# Design review: a nanobody against a DUF721 domain-containing protein

The target is a DUF721 domain-containing protein from Bacteroidales; the sequence below may be one domain of it. The binder is a nanobody (VHH) of 126 residues, numbered sequentially along the chain shown. Nothing here comes from the bench: the structures and the effects on binding are all model predictions.

Target sequence: MSRIERKQAISIGDALKEMFKRSKASATHNTRRIFMAWDEASGAREFTIKKYFRAGVLYITVKSSVLATQLNMQKTWLLEKINTILSDDPLFIKDDANVGFVNELRIK

Starting design: QVQLVESGGGLVQAGGSLRLSCAASGRTFSNYVMGWFRQAPGKEREIVGAIRWSDGSTYYADSVRGRVTISRDYAQNTVYLQMNSLKPEDTAVYYCAAEDERRARFTFLAIMFDYWGQGTQVTVSS

In the starting model, the binder's CDR3 lies over a mostly helical, largely greasy surface of the target. Binder F106 and T107 each pair backbone to backbone with target A41, while F106 also packs on A41, K81 and I85. Binder L109 sits on target L71, and I111 and M112 sit on F47. Beside the loop, Y59 in CDR2 packs on target W77, and framework residues E44, E46 and I47 reach V66, T69, M73 and Q74. This design is the first incumbent.

## 1. Y59F, T107N, F108S, A110L

Binder Y59 packs on target W77. T107 pairs with A41, hydrogen-bonds through its side chain to the backbone of S42, and packs on S42, L71 and L78. F108 and A110 give backbone hydrogen bonds to Q74 and Q70. The mutant is disfavored by the calculation, so the incumbent stays. The binder is placed differently: F59 spreads over T76, W77 and E80, but N107 and L110 make only glancing contacts and S108 none that lasts. Losing the loop's anchors probably matters, though the four substitutions cannot be separated.

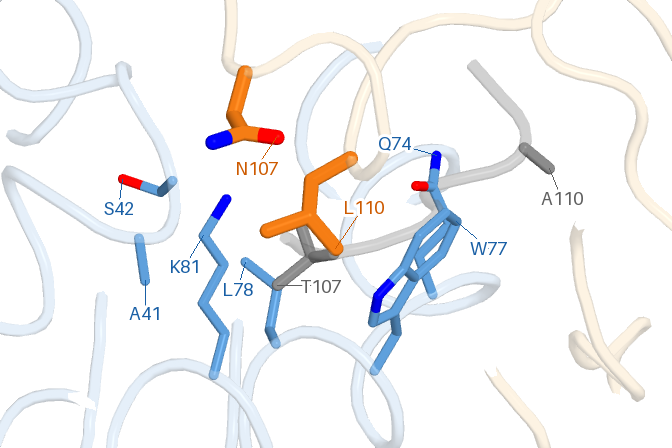
Close-up of T107N and A110L, with the old side chain gray, the new one orange and target residues A41, S42, Q74, W77, L78 and K81 blue. Throughout, dashed lines are the polar contacts of just the one model drawn; a bond that most other predictions lack is treated as absent in the text.

## 2. F106Y, T107P

These neighbors both pair with target A41. F106 also packs on A41, K81 and I85 and has a backbone hydrogen bond to W77; T107 holds S42, L71 and L78 as before. Predicted binding is much weaker, and the incumbent is kept. The model gives no trustworthy placement, so there are no new contacts to read. Proline cannot donate a backbone hydrogen bond, which may hurt here, but the pair does not show which substitution is at fault.

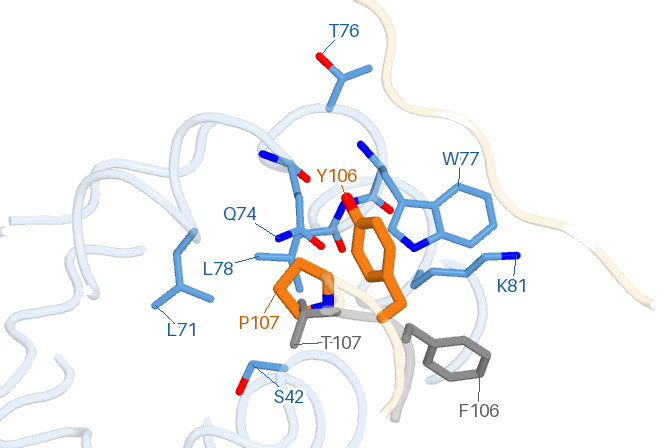
Close-up of T107P and F106Y near target residues S42, L71, Q74, T76, W77, L78 and K81.

## 3. F108L, L109S

Binder F108 offers a backbone hydrogen bond to target Q74, and L109 packs on L71. The double mutant is strongly disfavored by the calculation and is dropped. Its pose is too uncertain to interpret. Serine is small and polar, a likely poor match for greasy L71, yet F108L could contribute too.

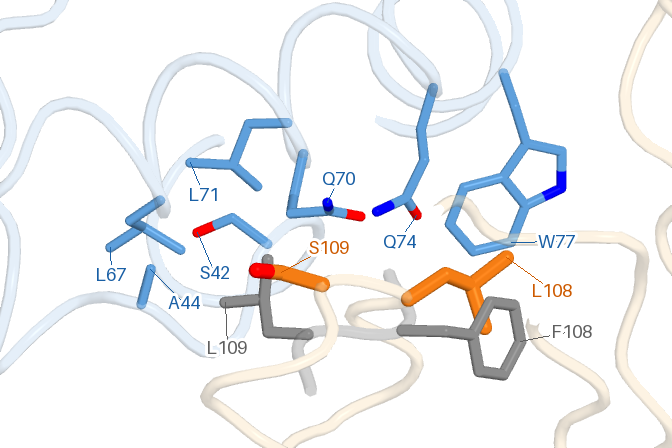
Close-up of L109S and F108L near target residues S42, A44, L67, Q70, L71, Q74 and W77.

## 4. F108L

This substitution tests F108L alone, at the residue whose backbone bonds to target Q74. Predicted binding is weaker, and the incumbent remains. L108 keeps that hydrogen bond and even packs on W77, while T107 gains G43. Elsewhere, R105 loses S42 and G43, and F106 loses its backbone pairing with A41. The cost therefore seems to fall on the neighboring loop residues rather than at position 108 itself.

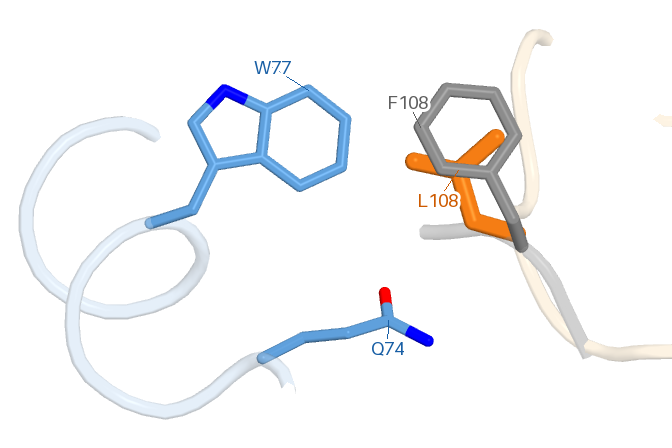
Close-up of F108L near target residues Q74 and W77.

## 5. Y59F, R105H, F106Y, A110P

Four substitutions arrive together. Binder Y59 packs on target W77; R105 packs on S42 and G43; F106 pairs with A41, bonds to W77 through its backbone and packs on A41, K81 and I85; A110 has a backbone hydrogen bond to Q70. The mutant is favored by the calculation and becomes the incumbent. F59 still covers W77, H105 keeps G43, and Y106 keeps everything but I85. P110 trades its hydrogen bond for packing on Q70. The contacts do not explain the gain, nor can it be assigned to any one substitution.

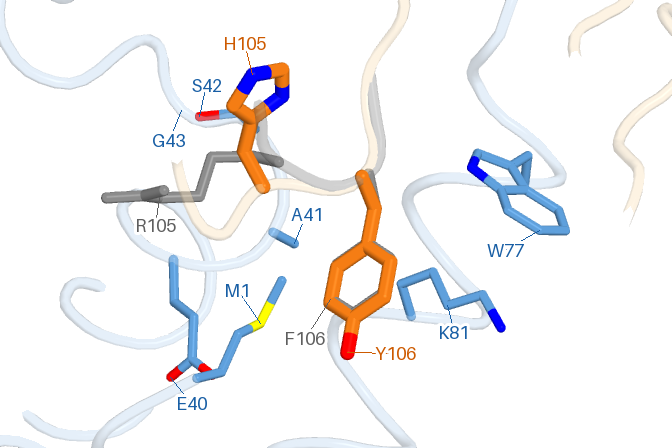
Close-up of F106Y and R105H near target residues M1, E40, A41, S42, G43, W77 and K81.

## 6. T107G

Binder T107 pairs with target A41, hydrogen-bonds to the backbone of S42 through its side chain, and packs on S42 and L78. Here the whole side chain is removed. Predicted binding is stronger, and G107 is carried forward. Only the pairing with A41 survives at this position, but Y106 now packs on W77 and L109 on L67. Perhaps the smaller residue lets its neighbors settle closer.

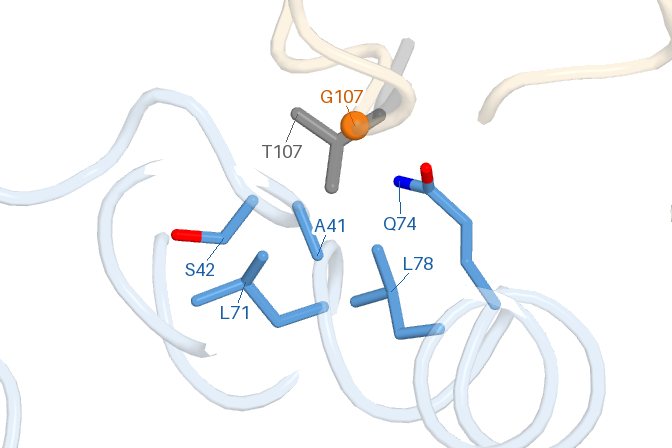
Close-up of T107G near target residues A41, S42, L71, Q74 and L78.

## 7. Y106H

In the incumbent, binder Y106 pairs with target A41, bonds to W77 through its backbone, and packs on A41, W77 and K81. Histidine is also aromatic, but smaller and more polar. The substitution is heavily disfavored by the calculation, and Y106 stays. With no reliable pose, the contacts are silent; reduced packing surface is a plausible cause.

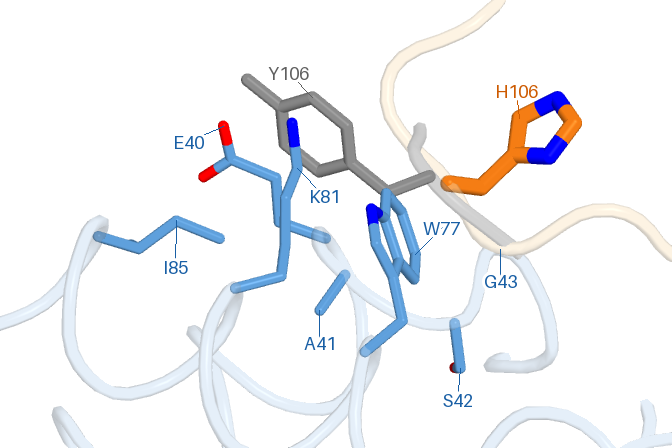
Close-up of Y106H near target residues E40, A41, S42, G43, W77, K81 and I85.

## 8. Y106I, G107L, F108Y, M112W

Binder Y106 and G107 both pair with target A41, with Y106 also covering W77 and K81. F108 bonds to Q74 through its backbone and packs on Q74 and W77, while M112 packs on G43 and A44. Predicted binding is far weaker, so the incumbent holds. The model finds no dependable placement. Adding bulk at G107 and M112 may crowd the interface, but four simultaneous substitutions leave the cause open.

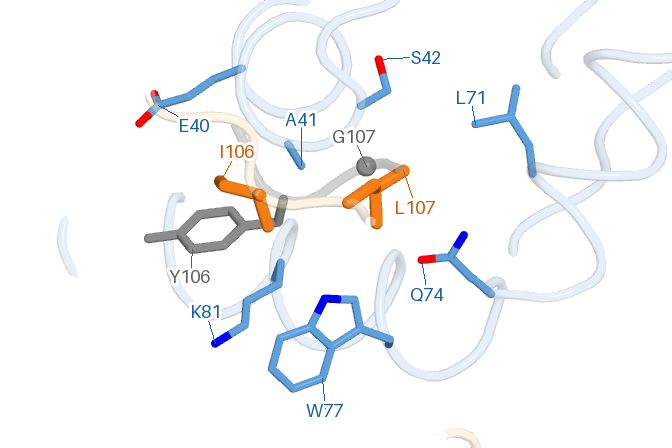
Close-up of Y106I and G107L near target residues E40, A41, S42, L71, Q74, W77 and K81.

## 9. F59A

Binder F59, in CDR2, packs on target Q74 and W77. Alanine cuts the ring away. The calculation disfavors this by a wide margin, and F59 is retained. No pose can be trusted, but the single substitution points to this position, and the likely loss is aromatic surface against W77.

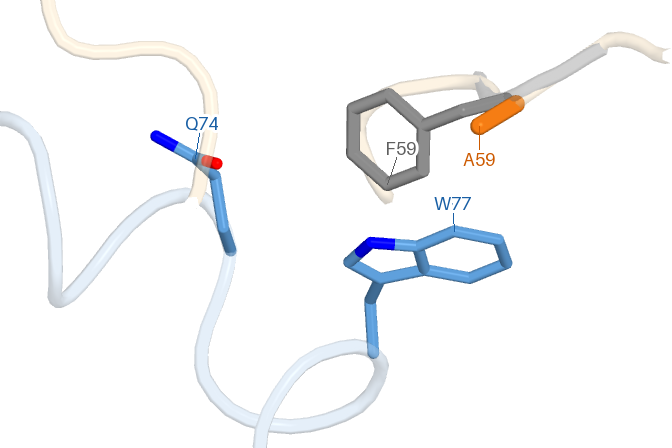
Close-up of F59A near target residues Q74 and W77.

## 10. Y106R, G107S, F108P, L109F

Four consecutive CDR3 residues change. Binder Y106 and G107 pair with target A41; Y106 and F108 both pack on W77; L109 packs on L67, Q70 and L71. Predicted binding drops sharply, and the incumbent stands. The mutant has no credible pose. Arginine would place a positive charge near target K81, a possible penalty, though not one this set can isolate.

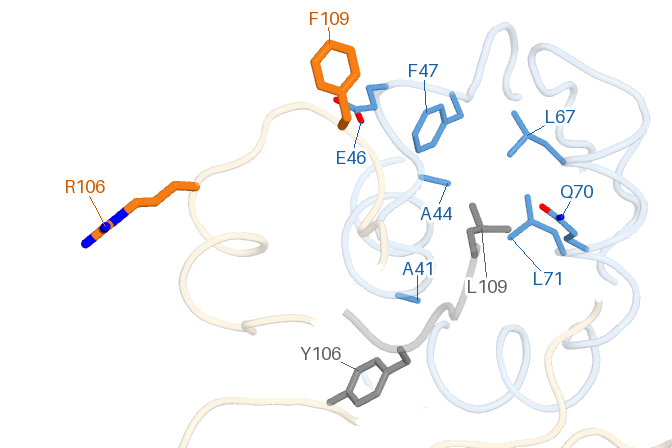
Close-up of Y106R and L109F near target residues A41, A44, E46, F47, L67, Q70 and L71.

## 11. Y106W, I111H

Binder Y106 has its A41, W77 and K81 contacts, and I111 packs on target F47. The pair is strongly disfavored by the calculation and goes no further. Yet W106 reproduces every listed contact of Y106, and H111 still packs on F47. The only losses are L109 on L67 and M112 on A44. These seem too small to explain so large a drop.

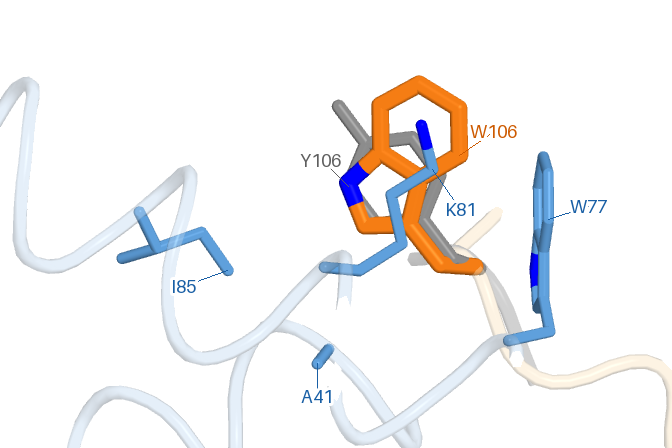
Close-up of Y106W near target residues A41, W77, K81 and I85.

## 12. I111L

Binder I111 packs on target F47, and leucine is a greasy residue of equal size. Predicted binding is nonetheless weaker, and I111 is kept. L111 holds F47 and adds L67, while framework E44 gains T69. More contacts accompany a worse result, so the contacts offer no explanation.

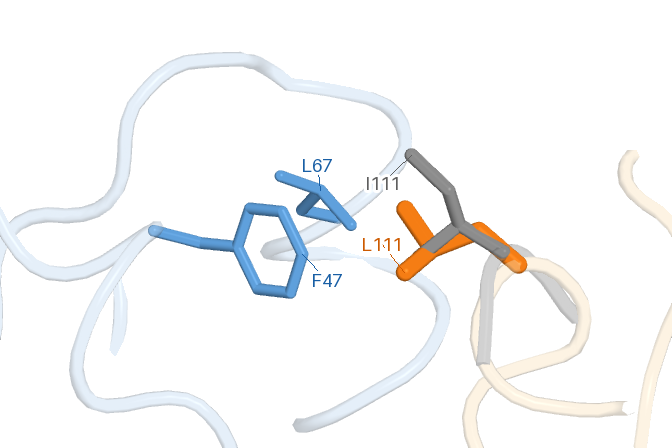
Close-up of I111L near target residues F47 and L67.

## 13. T58M, H105V, Y106M, I111L

Binder T58 only grazes target W77, H105 packs on G43, Y106 holds A41, W77 and K81, and I111 covers F47. The mutant fares far worse in predicted binding, leaving the incumbent in place. Its pose is unresolved. Methionine lacks the aromatic ring of Y106, which may contribute, but the substitutions are confounded.

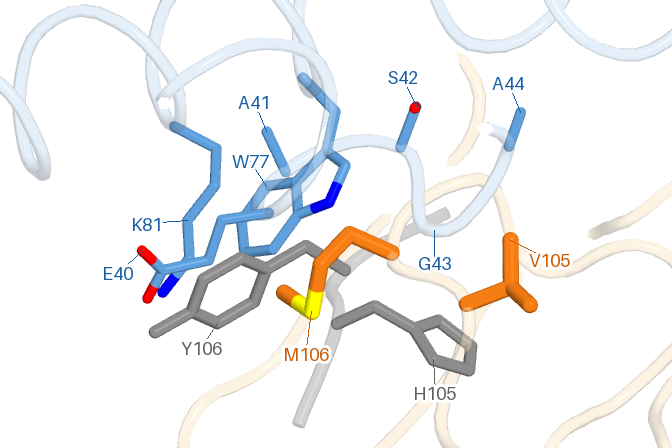
Close-up of Y106M and H105V near target residues E40, A41, S42, G43, A44, W77 and K81.

## 14. F59D, Y106W, F108E, I111L

Binder F59 and F108 both pack on target Q74 and W77, Y106 packs on W77 among others, and I111 packs on F47. The calculation firmly disfavors the set, and none of it is adopted. There is no pose worth reading. Two acidic side chains replacing aromatic ones beside W77 are a likely burden, though not a proven one.

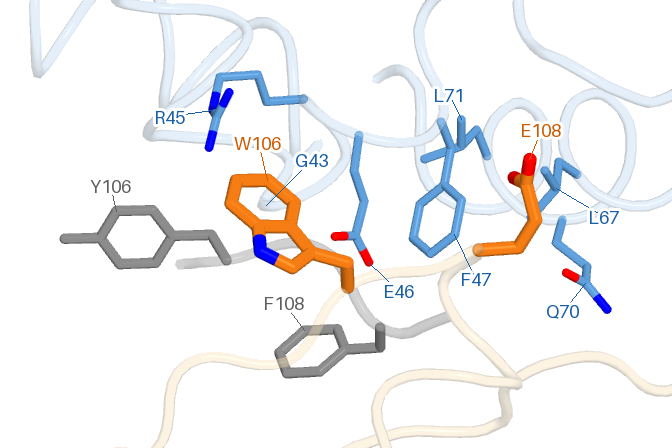
Close-up of Y106W and F108E near target residues G43, R45, E46, F47, L67, Q70 and L71.

## 15. S57E, H105R

Binder S57 in CDR2 has no lasting target contact, and H105 packs on target G43. The second substitution restores the starting arginine. The pair is favored by the calculation and becomes the incumbent. E57 forms a salt bridge with K81, and R105 forms one with E40 while packing on it. Paired opposite charges at both sites probably help, though their shares are unknown.

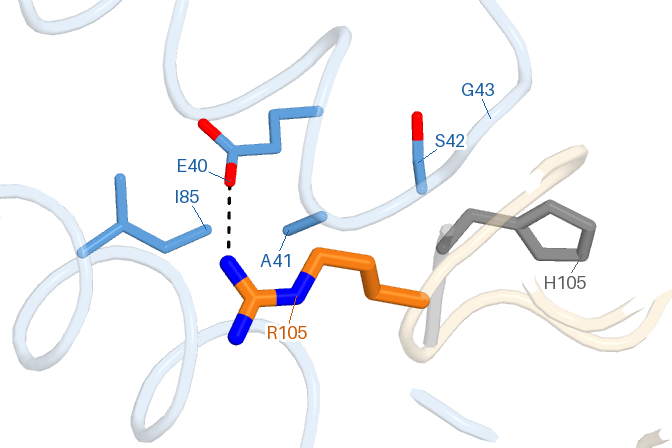
Close-up of H105R near target residues E40, A41, S42, G43 and I85.

## 16. F59Y, M112L

Binder F59 packs on target W77, and M112 on G43, A44 and F47. Predicted binding is essentially unchanged, so the incumbent is not replaced. Y59 still packs on W77. L112 keeps only G43, and L109 loses F47, while R105 gains backbone pairing with E40. Gains and losses may simply offset each other.

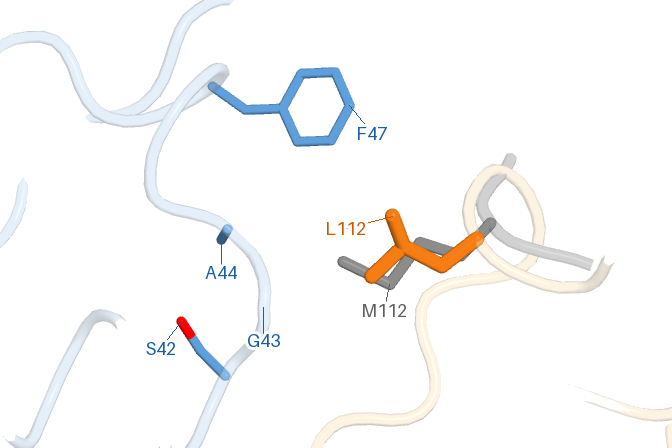
Close-up of M112L near target residues S42, G43, A44 and F47.

## 17. Y106L

Binder Y106 pairs with target A41, bonds to W77 through its backbone and packs on A41 and K81. Leucine is greasy but not aromatic. Predicted binding is much weaker, and Y106 remains. The model offers no firm pose; losing the aromatic ring is the simplest suspect.

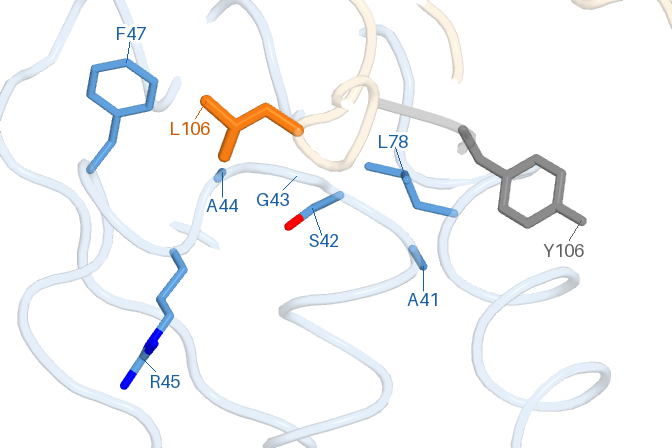
Close-up of Y106L near target residues A41, S42, G43, A44, R45, F47 and L78.

## 18. L109F

Binder L109 packs on target F47, L67, Q70 and L71. Phenylalanine is also greasy, but larger. The substitution is strongly disfavored by the calculation, and L109 stays. No pose is secure enough to compare, but a ring may be too bulky for this spot.

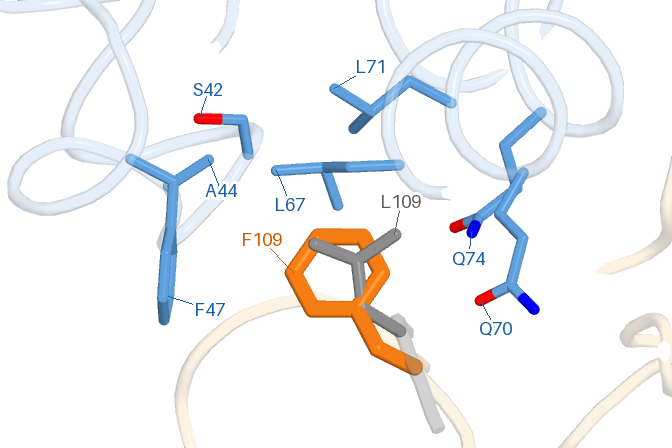
Close-up of L109F near target residues S42, A44, F47, L67, Q70, L71 and Q74.

## 19. A104G

Binder A104 lightly touches target S42 and G43. Glycine removes its one methyl group. Predicted binding is weaker, and A104 is retained. G104 grazes only G43, and M112 loses F47. Glycine's added flexibility may loosen the loop.

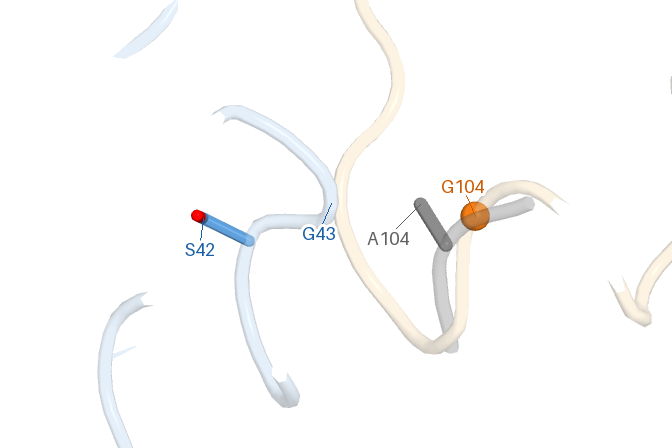
Close-up of A104G near target residues S42 and G43.

## The final design

The best design overall is the incumbent set by S57E with H105R. It differs from the start by S57E, Y59F, F106Y, T107G and A110P, and its predicted binding is far stronger.

Final design: QVQLVESGGGLVQAGGSLRLSCAASGRTFSNYVMGWFRQAPGKEREIVGAIRWSDGETFYADSVRGRVTISRDYAQNTVYLQMNSLKPEDTAVYYCAAEDERRARYGFLPIMFDYWGQGTQVTVSS

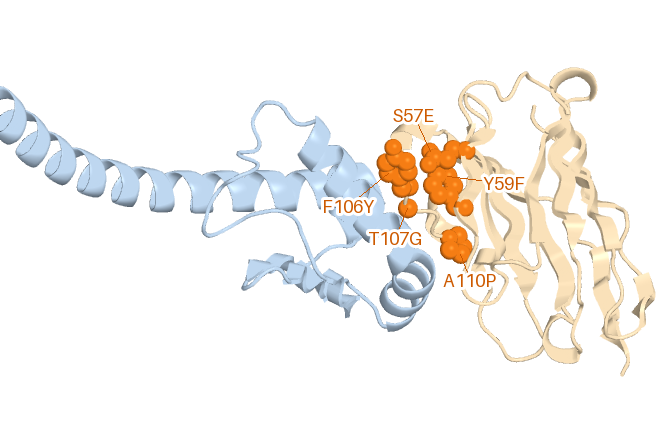
The whole final complex, with the target pale blue, the binder pale orange and the side chains that differ from the start shown as orange spheres.

## What this target wants from a binder

The predictions favor a CDR3 that pairs its backbone with target A41 and lays greasy side chains over F47, L67, L71 and W77. At binder position 106, they favor tyrosine: histidine and leucine each fail alone, and isoleucine, arginine, methionine and tryptophan fail only in company, so those are less certain. Phenylalanine served in the starting design.

Position 107 favors glycine, the one clean single-substitution gain. Position 108 favors phenylalanine over leucine, and position 109 favors leucine over the larger phenylalanine. Position 111 favors isoleucine even over leucine, for reasons the contacts do not show. Position 104 favors alanine over glycine. Proline at 110 is part of a favored set but is untested alone.

In CDR2, position 59 needs an aromatic ring against target W77: alanine fails alone, while tyrosine and phenylalanine both appear workable. Around this greasy core, charge seems useful where it meets its opposite, as with E57 on K81 and R105 on E40, although those two were only tried together.

The predictions advise against trimming the ring at 59, replacing Y106 with a smaller or non-aromatic residue, or enlarging L109. They also warn that keeping contacts is not enough: W106 with H111, and L111 alone, preserve the listed contacts at their own positions and still score as weaker predicted binders.